# Fitting an antibody to the strands of a bacterial cupin

A surface built mostly of beta strands poses a mixed chemical problem. Here, aromatic rings lie beside charged side chains and polar backbone groups, and a binder must cover the rings without stranding the rest. The target is a bacterial cupin type-2 domain-containing protein, possibly just one domain of it, and the binder is an antibody Fv.

Target: MKTATEVVKLDHVISDLLPSCQTGSVEVQRDIPHHEHEPHTHPCDELLHVIRGSITFYIDGEPFTCFKGDRLSLKRNTPHSSKAGPNGCTYVIAVLKS

Starting design: VH: QVQLQQSGPGLVKPSGTLSLTCAVSGASSSSSYYDSWVRQSPGRGLEWIGGISYTGKTRYSPSLKSRVTMSVDQPKNQFSLHLTSVTAADTAVYYCARQHFTDVYWGQGTLVTVSS VL: DIQLTQSPSSLSVSVGDRVTITCRASQAIRVFLAWYQQKPGKAPKLLLYAAIHLHSGVPSRFSGSGSGTDFTLTISSLQPEDFATYYCQHTQGLRFFGGGTKVEIK

In silico complex, binder last:
């Protein structure tokens, strides 16, 4: 049974990642241990927030290892790839649409 | 097992060009990596020379920037170092390294001596 | 440019000793720091990444701490195979090494 407190916590997370004046979407991504995403780009700016585990990104060819609580801004059309750590990774992606 | 094999001449004349190549072999098939060259003069510590990403983007140590170039040959899975106008101060053991996310693999090292 | 200052430059210690090595960055670098071990005639070996996380296969007697500017590598009980030189390295942008800390048998 979910309570009103649990609903308020989700709203705070979404509001923190995607301000009310910004059109966009919020996605939750779960990568199993060592899961790798090949290099790619996105047409929208993104804000990533790691909830659990770890993940290493290559962004413009530079590696960044992120752990729980870390945030990462990805400007649109920036090449990036990733690999989840030994315990996998769960992270939230706020897609900022214009 | 990922292995890095270095090649290139171990003796270079003063004012010449130091050229080394690092060939990567083994099980890793990741298309995302960051390649570095590092050197160590006799009796001294490690000195980062520069790096080149799989995208071709380079960064060089400011003290060497005017004399260094790096390149990646993705089809051959190789990356190279060129250091021009060498002097005796460039005598060192040169190491290549490749980073795959949190793993780092090193070459065996190449002693390059700058002598006439 | 971010410079790393390691201290001490050398230690004379015995098997079983607790060893502490420090690395100070000239500017805050969050946790973008790695620790390496190097034995004579060998390439460096990665010990820790992101300041505190053990690389695969590294013994648990090695640990790291710090964030920002001040970082520490600790060996809780030195083993004979731990006599080596240790380096910190900034892992973003210009990836300079610290000056190194040589750990020698007393």
């Amino acid at each position: 049974m979910k309570t009103a407190t649990e609903v308020v916590k989700l709203d705070h997370v979404i509001s923190d990642l995607l301000p009310s004046c910004q059109t966009g979407s919020v996605e939750v991504q779960r990568d199993i241990p060592h899961h790798e995403h090949e290099p790619h780009t996105h047409p929208c700016d993104e804000l990533l927030h790691v909830i659990r585990g770890s993940i290493t990104f290559y962004i413009d060819g530079e590696p960044f290892t992120c752990f729980k609580g870390d945030r990462l801004s990805l400007k649109r059309n920036t090449p990036h790839s990733s690999k989840a750590g030994p315990n996998g990774c769960t992270y939230v992606i706020a897609v900022l649409k214009s | 097992q990922v292995q890095l094999q270095q090649s290139g001449p171990g003796l270079v004349k003063p004012s010449g060009t130091l050229s080394l190549t690092c060939a990567v072999s083994g099980a890793s098939s990741s298309s995302s990596y960051y390649d570095s060259w590092v050197r160590q003069s006799p009796g001294r510590g490690l000195e980062w020379i520069g790096g080149i990403s799989y995208t071709g983007k380079t960064r060089y140590s400011p003290s060497l920037k005017s004399r260094v170039t790096m390149s990646v040959d993705q089809p051959k899975n190789q990356f190279s170092l060129h250091l021009t106008s060498v002097t005796a101060a460039d005598t060192a053991v040169y190491y290549c390294a490749r980073q795959h996310f949190t793993d780092v693999y090193w070459g065996q090292g190449t002693l390059v001596t700058v002598s006439s | 440019d971010i410079q790393l200052t390691q201290s001490p430059s050398s230690l004379s210690v015995s098997v079983g000793d607790r060893v502490t090595i420090t690395c100070r960055a000239s500017q805050a670098i969050r946790v973008f720091l790695a620790w390496y071990q190097q034995k004579p005639g060998k390439a460096p070996k990665l010990l820790l990444y992101a300041a505190i996380h053990l690389h695969s296969g590294v013994p648990s007697r090695f640990s790291g701490s710090g964030s920002g500017t001040d970082f520490t590598l600790t060996i809780s009980s030195l083993q004979p195979e731990d006599f080596a030189t240790y380096y910190c390295q900034h892992t973003q942008g210009l990836r300079f090494f610290g000056g190194g800390t040589k750990v020698e048998i007393k």

Every structure here, and every verdict on whether an edit strengthens, weakens or preserves binding, comes from computation rather than measurement.

H: and L: mark the antibody's heavy and light chains, and unprefixed residues belong to the target. Numbering runs sequentially along each chain. Each variant is made from, and compared with, the baseline: the best design so far.

## CDR-H2 and the Asp60 loop

Problem: True or false: compared with the starting design, H:T55L changes binding very little.

Solution: False; predicted binding improves. H:Thr55 only grazes Asp60 and Gly61, whereas leucine settles against both and reaches Pro79. The longer, nonpolar side chain probably suits the exposed glycine backbone and proline ring. H:Tyr54 also gains contact with Gly61, although H:Ser30 loses its hydrogen bond to Glu36. This variant becomes the baseline.

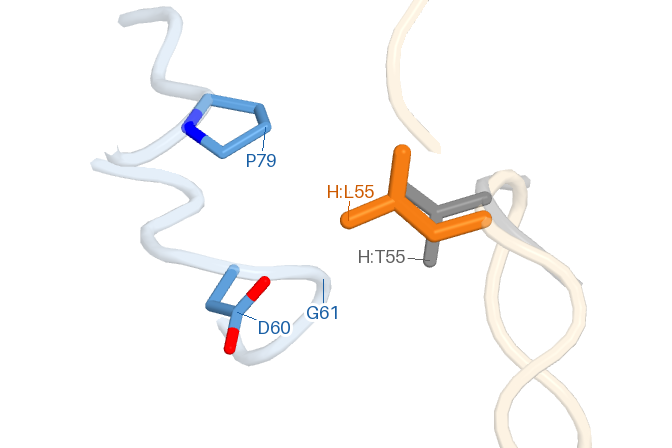
H:T55L beside Asp60, Gly61 and Pro79, with the old side chain gray, the new one orange and target residues blue. Only one of the repeated predictions is pictured each time, with dashes for its possible hydrogen bonds; only those that persist from model to model count as bonds in the text.

## Around Phe64, Phe67 and Tyr58

Problem: Would L:H53F help or hurt the interaction?

Solution: Neither, really, in the prediction. Histidine and phenylalanine both rest on Phe67 from CDR-L2, so one ring seems to serve as well as the other. L:Val31 and L:Ile52 join in on Phe67, while L:Ala50 moves to Thr65. The baseline stays.

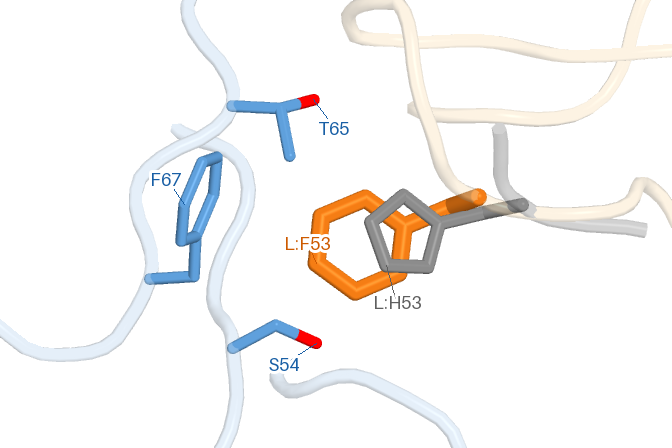
L:H53F with Ser54, Thr65 and Phe67.

Problem: Which direction does affinity move with L:R30N + L:A50Y + L:Q92F?

Solution: Downward, as modelled. L:Tyr50 adds contact with Phe64 and Thr65, including a hydrogen bond to the Thr65 backbone. But L:Asn30 gives up arginine's salt bridge to Asp70, and L:Phe92 keeps the Phe64 contact without glutamine's hydrogen bond to the Pro63 backbone. The extra aromatic surface may not repay these polar losses, though no single edit can be blamed.

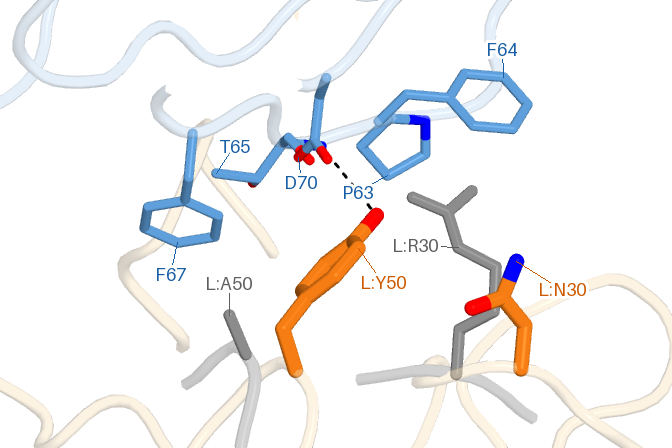
L:A50Y and L:R30N near Phe64, Thr65, Phe67 and Asp70.

Problem: Would you expect H:F101D + L:R30L + L:F32Y to loosen the binder's hold?

Solution: Yes, the predicted hold loosens greatly. H:Phe101, in CDR-H3, spreads across Glu36, Thr56, Tyr58, Ser82 and Lys83. Aspartate forms a salt bridge with Lys83 and keeps the backbone hydrogen bond to Tyr58, but covers only Thr56 and Lys83. Meanwhile, L:Leu30 drops the Asp70 salt bridge and L:Tyr32 lifts away from Phe64. Uncovering so much surface plausibly contributes, but the three effects cannot be separated.

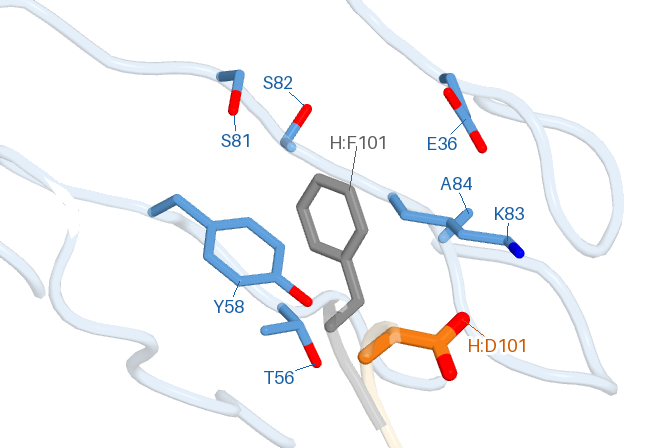
H:F101D among Glu36, Thr56, Tyr58, Ser82 and Lys83.

## The Glu62 strand and the surrounding loops

Problem: True or false: L:Q92S changes binding very little.

Solution: True, by prediction. In CDR-L3, glutamine hydrogen-bonds to the Pro63 backbone and leans on Phe64, while the shorter serine merely brushes Phe64. Those glutamine contacts appear dispensable, so the lost hydrogen bond alone is an unlikely explanation for the earlier L:Q92F combination. The baseline stays.

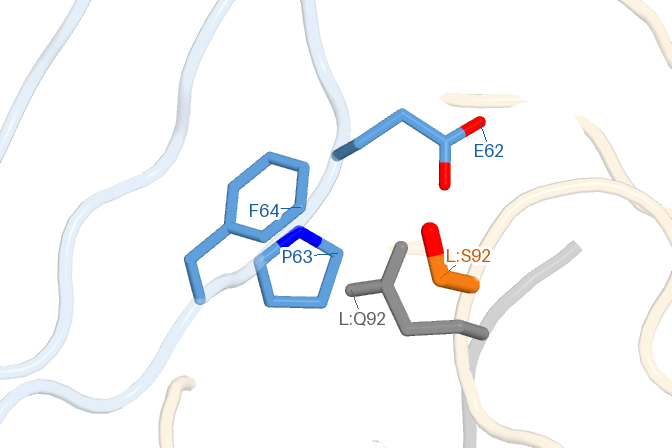
L:Q92S beside Glu62, Pro63 and Phe64.

Problem: Would H:S53R + L:Q92I + L:G93K help or hurt?

Solution: Hurt, and badly, according to the model. In the baseline, H:Ser53 sits against Gly61, L:Gln92 contacts Pro63 and Phe64, and L:Gly93 skims Glu62. The variant cannot be placed reliably on the target, so its contacts are unknown. Long cations might seem suited to this acidic stretch, but they replace very small residues and may lack room.

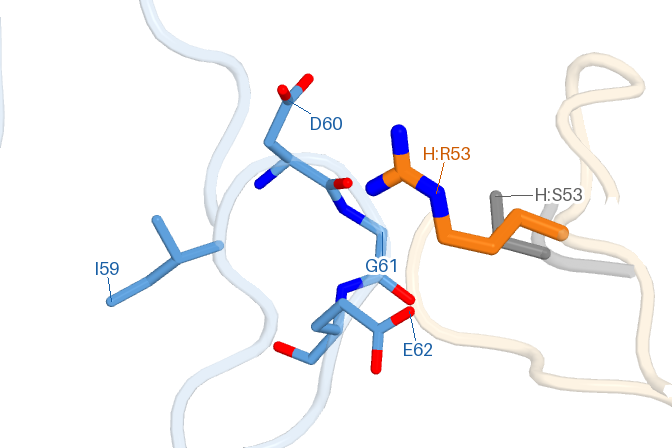
H:S53R near Asp60, Gly61 and Glu62, with the variant laid onto the earlier design's pose.

Problem: Which direction does affinity move with H:R59K?

Solution: Nowhere; computed affinity stays put. This CDR-H2 arginine forms a salt bridge with Glu62, which lysine hardly reaches. The bridge from L:Arg30 to Asp70 also disappears. Neither seems essential here, perhaps because water competes well for surface charges. The baseline stays.

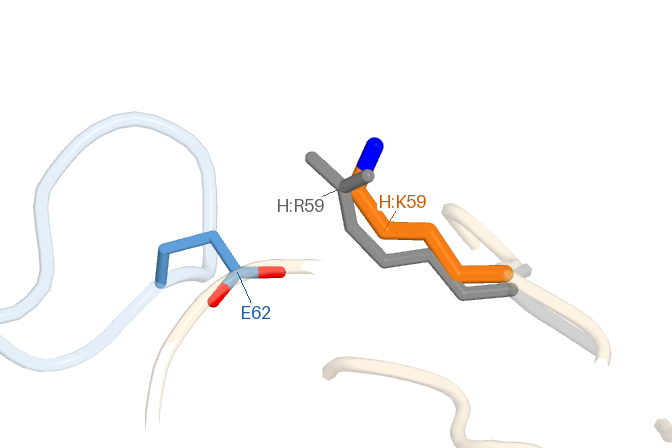
H:R59K beside Glu62.

Problem: Would you expect H:S31N to loosen the hold?

Solution: No, the predicted hold is unchanged. In CDR-H1, a glancing contact with Glu38 becomes a glancing contact with Glu36, and H:Ser30 regains its hydrogen bond to Glu36. One lightly engaged polar residue replaces another, and the baseline stays.

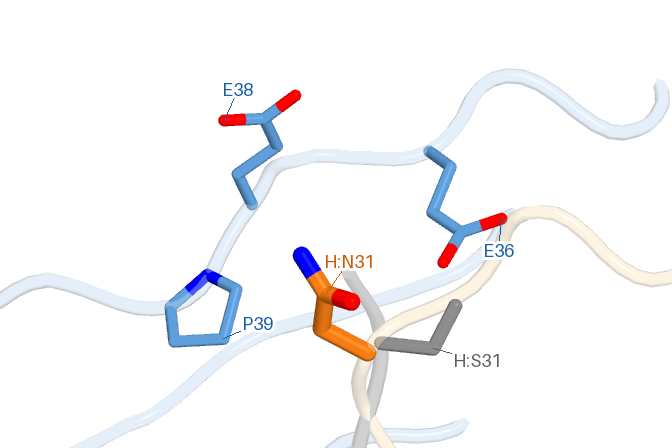
H:S31N near Glu36, Glu38 and Pro39.

## Across the two chains

Problem: True or false: H:R59S + H:D103Y + L:A50F changes binding very little.

Solution: False; predicted binding deteriorates sharply. H:Ser59 abandons Glu62, and H:Tyr103 only brushes Lys83, where aspartate had no stable contact. L:Phe50 adds Thr65 to alanine's Phe67 contact. Elsewhere, H:Leu55 leaves Pro79, H:Lys57 loses its salt bridge to Asp60, and L:Phe32 slides from Phe64 to Thr65. Both variants with a ring at L:50 fare poorly, which suggests that bulk there disturbs the fit, though neither isolates it.

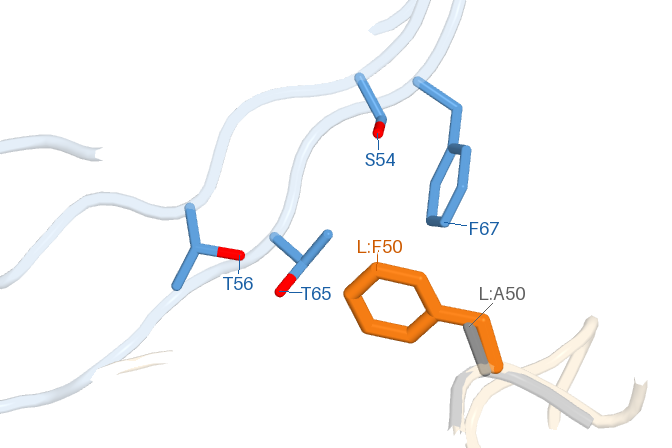
L:A50F near Thr65 and Phe67, with the old binder laid onto the new pose.

Problem: Would H:H100Y + L:H53F + L:Q92K help or hurt?

Solution: Help, the prediction says. H:Tyr100 touches Tyr58 as lightly as histidine does. L:Phe53 covers Ser54 as well as Phe67, and L:Lys92 keeps the Phe64 contact but loses the hydrogen bond to Pro63. L:Val31 reaches Phe67, and H:Ser30 bonds to Glu36 again. These modest shifts do not clearly explain the gain, and L:H53F alone is neutral. All three edits enter the baseline.

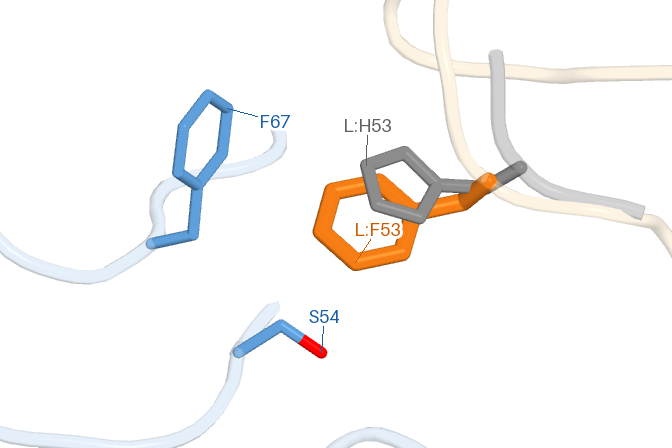
L:H53F with Ser54 and Phe67.

## The heavy chain around Tyr58 and Glu36

Problem: Which direction does affinity move with H:Q99R?

Solution: Steeply downward, in the model. The CDR-H3 glutamine makes a backbone hydrogen bond with Tyr58. Arginine instead lies against Tyr58 and bonds to the Gly61 backbone, and the binder shifts. L:Arg95 gains a salt bridge to Glu62, but H:Ser30, H:Ser32 and H:Ser53 lose contacts with Glu36, Tyr58 and Gly61, respectively. The larger, charged side chain probably fits only by displacing its neighbors.

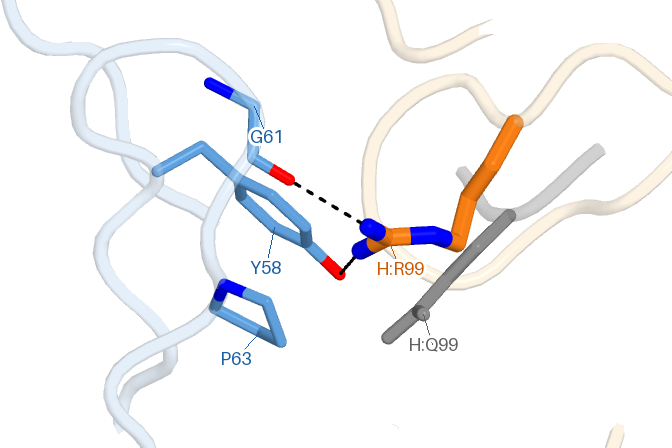
H:Q99R among Tyr58, Gly61 and Pro63.

Problem: Would you expect H:Y54L + H:R59N + H:F101M to loosen the hold?

Solution: No, the modelled hold is about the same. H:Leu54 loses tyrosine's contacts with Tyr58 and Gly61, and H:Asn59 replaces the Glu62 salt bridge with a hydrogen bond. H:Met101 still covers Glu36, Tyr58, Ser82 and Lys83, suggesting that a flexible hydrophobe can do much of the ring's work. The pose shifts, and new contacts from H:Tyr34 to Gly61 and H:Ser53 to Asp60 may compensate for the losses. The baseline stays.

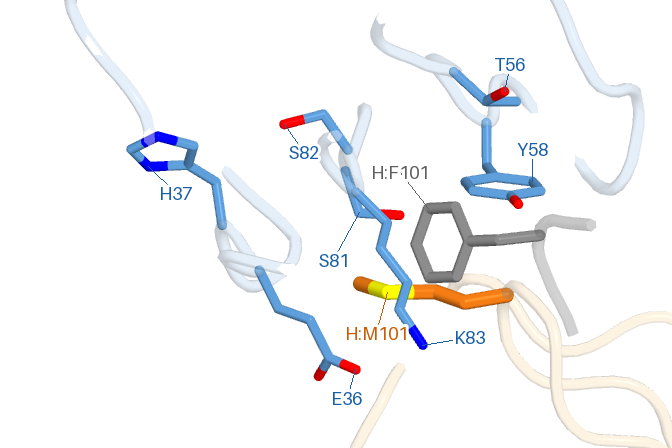
H:F101M among Glu36, Tyr58, Ser82 and Lys83.

Problem: True or false: H:S30T + H:R59K + L:Y49N changes binding very little.

Solution: False; computed binding deteriorates. H:Thr30 preserves the hydrogen bond to Glu36, while H:Lys59 again scarcely reaches Glu62. At framework position L:49, asparagine loses tyrosine's contact with Thr65, and H:Phe101 also leaves Glu36. Since H:R59K alone is neutral on the earlier baseline, the missing tyrosine is a reasonable but unproven suspect.

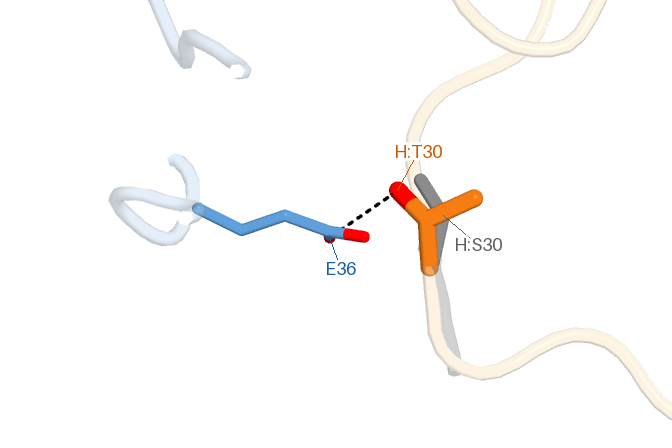
H:S30T beside Glu36.

Problem: Would H:S29G + H:S32N + L:G93L help or hurt?

Solution: Hurt, by a wide predicted margin. H:Gly29 loses faint contacts with Glu36 and Glu38. H:Asn32 keeps serine's contacts with Tyr58 and Ser81 and adds a backbone hydrogen bond to Tyr58, while L:Leu93, like glycine, only skims Glu62. However, H:Phe101 loses Glu36 and Ser81, and H:Ser30 loses Glu36. The edited residues' contacts hardly explain so large a drop; moving glycines into and out of loops may alter their shape.

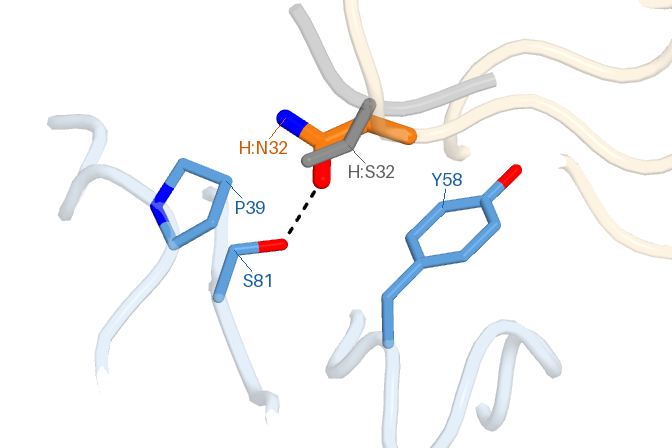
H:S32N near Pro39, Tyr58 and Ser81.

## CDR-L1 and the Thr65 strand

Problem: Which direction does affinity move with L:F32E?

Solution: Upward, as predicted. Phenylalanine rests on Phe64, whereas glutamate lies against Pro63 and hydrogen-bonds to both the backbone and side chain of Thr65. A carboxylate can accept bonds from a strand's NH and a threonine hydroxyl, which probably outweighs the lost ring contact. CDR-H1 also resettles, trading contacts with Glu36 and Tyr58 for ones with Glu38 and Pro39. This edit joins the baseline.

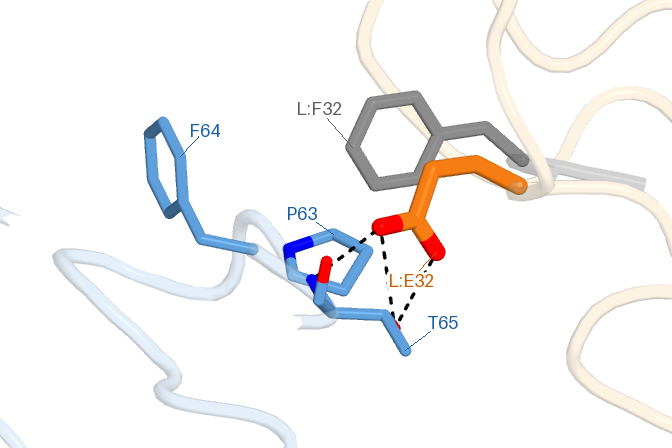
L:F32E beside Pro63, Phe64 and Thr65, with the old binder laid onto the new pose.

## The whole interface

The best design carries H:T55L + H:H100Y + L:F32E + L:H53F + L:Q92K. Its interface is modelled with confidence, and its predicted binding is far better than that of the starting design.

Final design: VH: QVQLQQSGPGLVKPSGTLSLTCAVSGASSSSSYYDSWVRQSPGRGLEWIGGISYLGKTRYSPSLKSRVTMSVDQPKNQFSLHLTSVTAADTAVYYCARQYFTDVYWGQGTLVTVSS VL: DIQLTQSPSSLSVSVGDRVTITCRASQAIRVELAWYQQKPGKAPKLLLYAAIFLHSGVPSRFSGSGSGTDFTLTISSLQPEDFATYYCQHTKGLRFFGGGTKVEIK

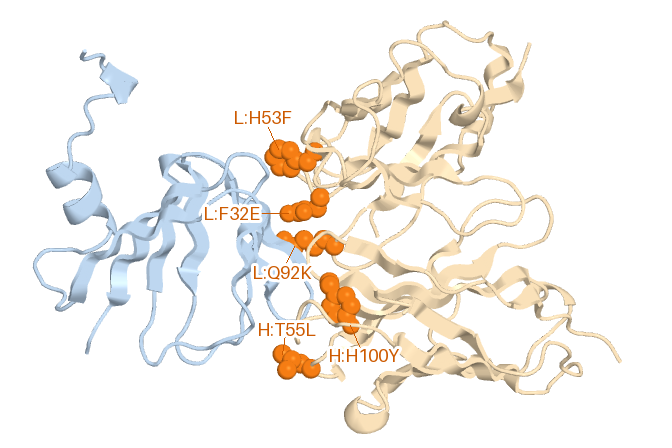
The final complex, with the target pale blue, the binder pale orange and side chains that differ from the start as orange spheres.

The predictions favor a large hydrophobe at H:101, phenylalanine or perhaps methionine, over the Tyr58 and Lys83 patch. They favor leucine at H:55 against Asp60 and Pro79, and glutamate at L:32 to pair with Thr65. Either ring tried at L:53 covers Phe67. Small polar residues at H:30 through H:32 engage Glu38 and Ser81, while H:Arg59 and L:Arg95 meet Glu62 and L:Arg30 meets Asp70. Positions H:59 and L:92 tolerate some substitution.

The clearest thing to avoid is arginine at H:99. With less certainty, because the edits come in combinations, the predictions also disfavor aspartate at H:101, rings at L:50, loss of L:Tyr49, and large side chains at H:53 or L:93.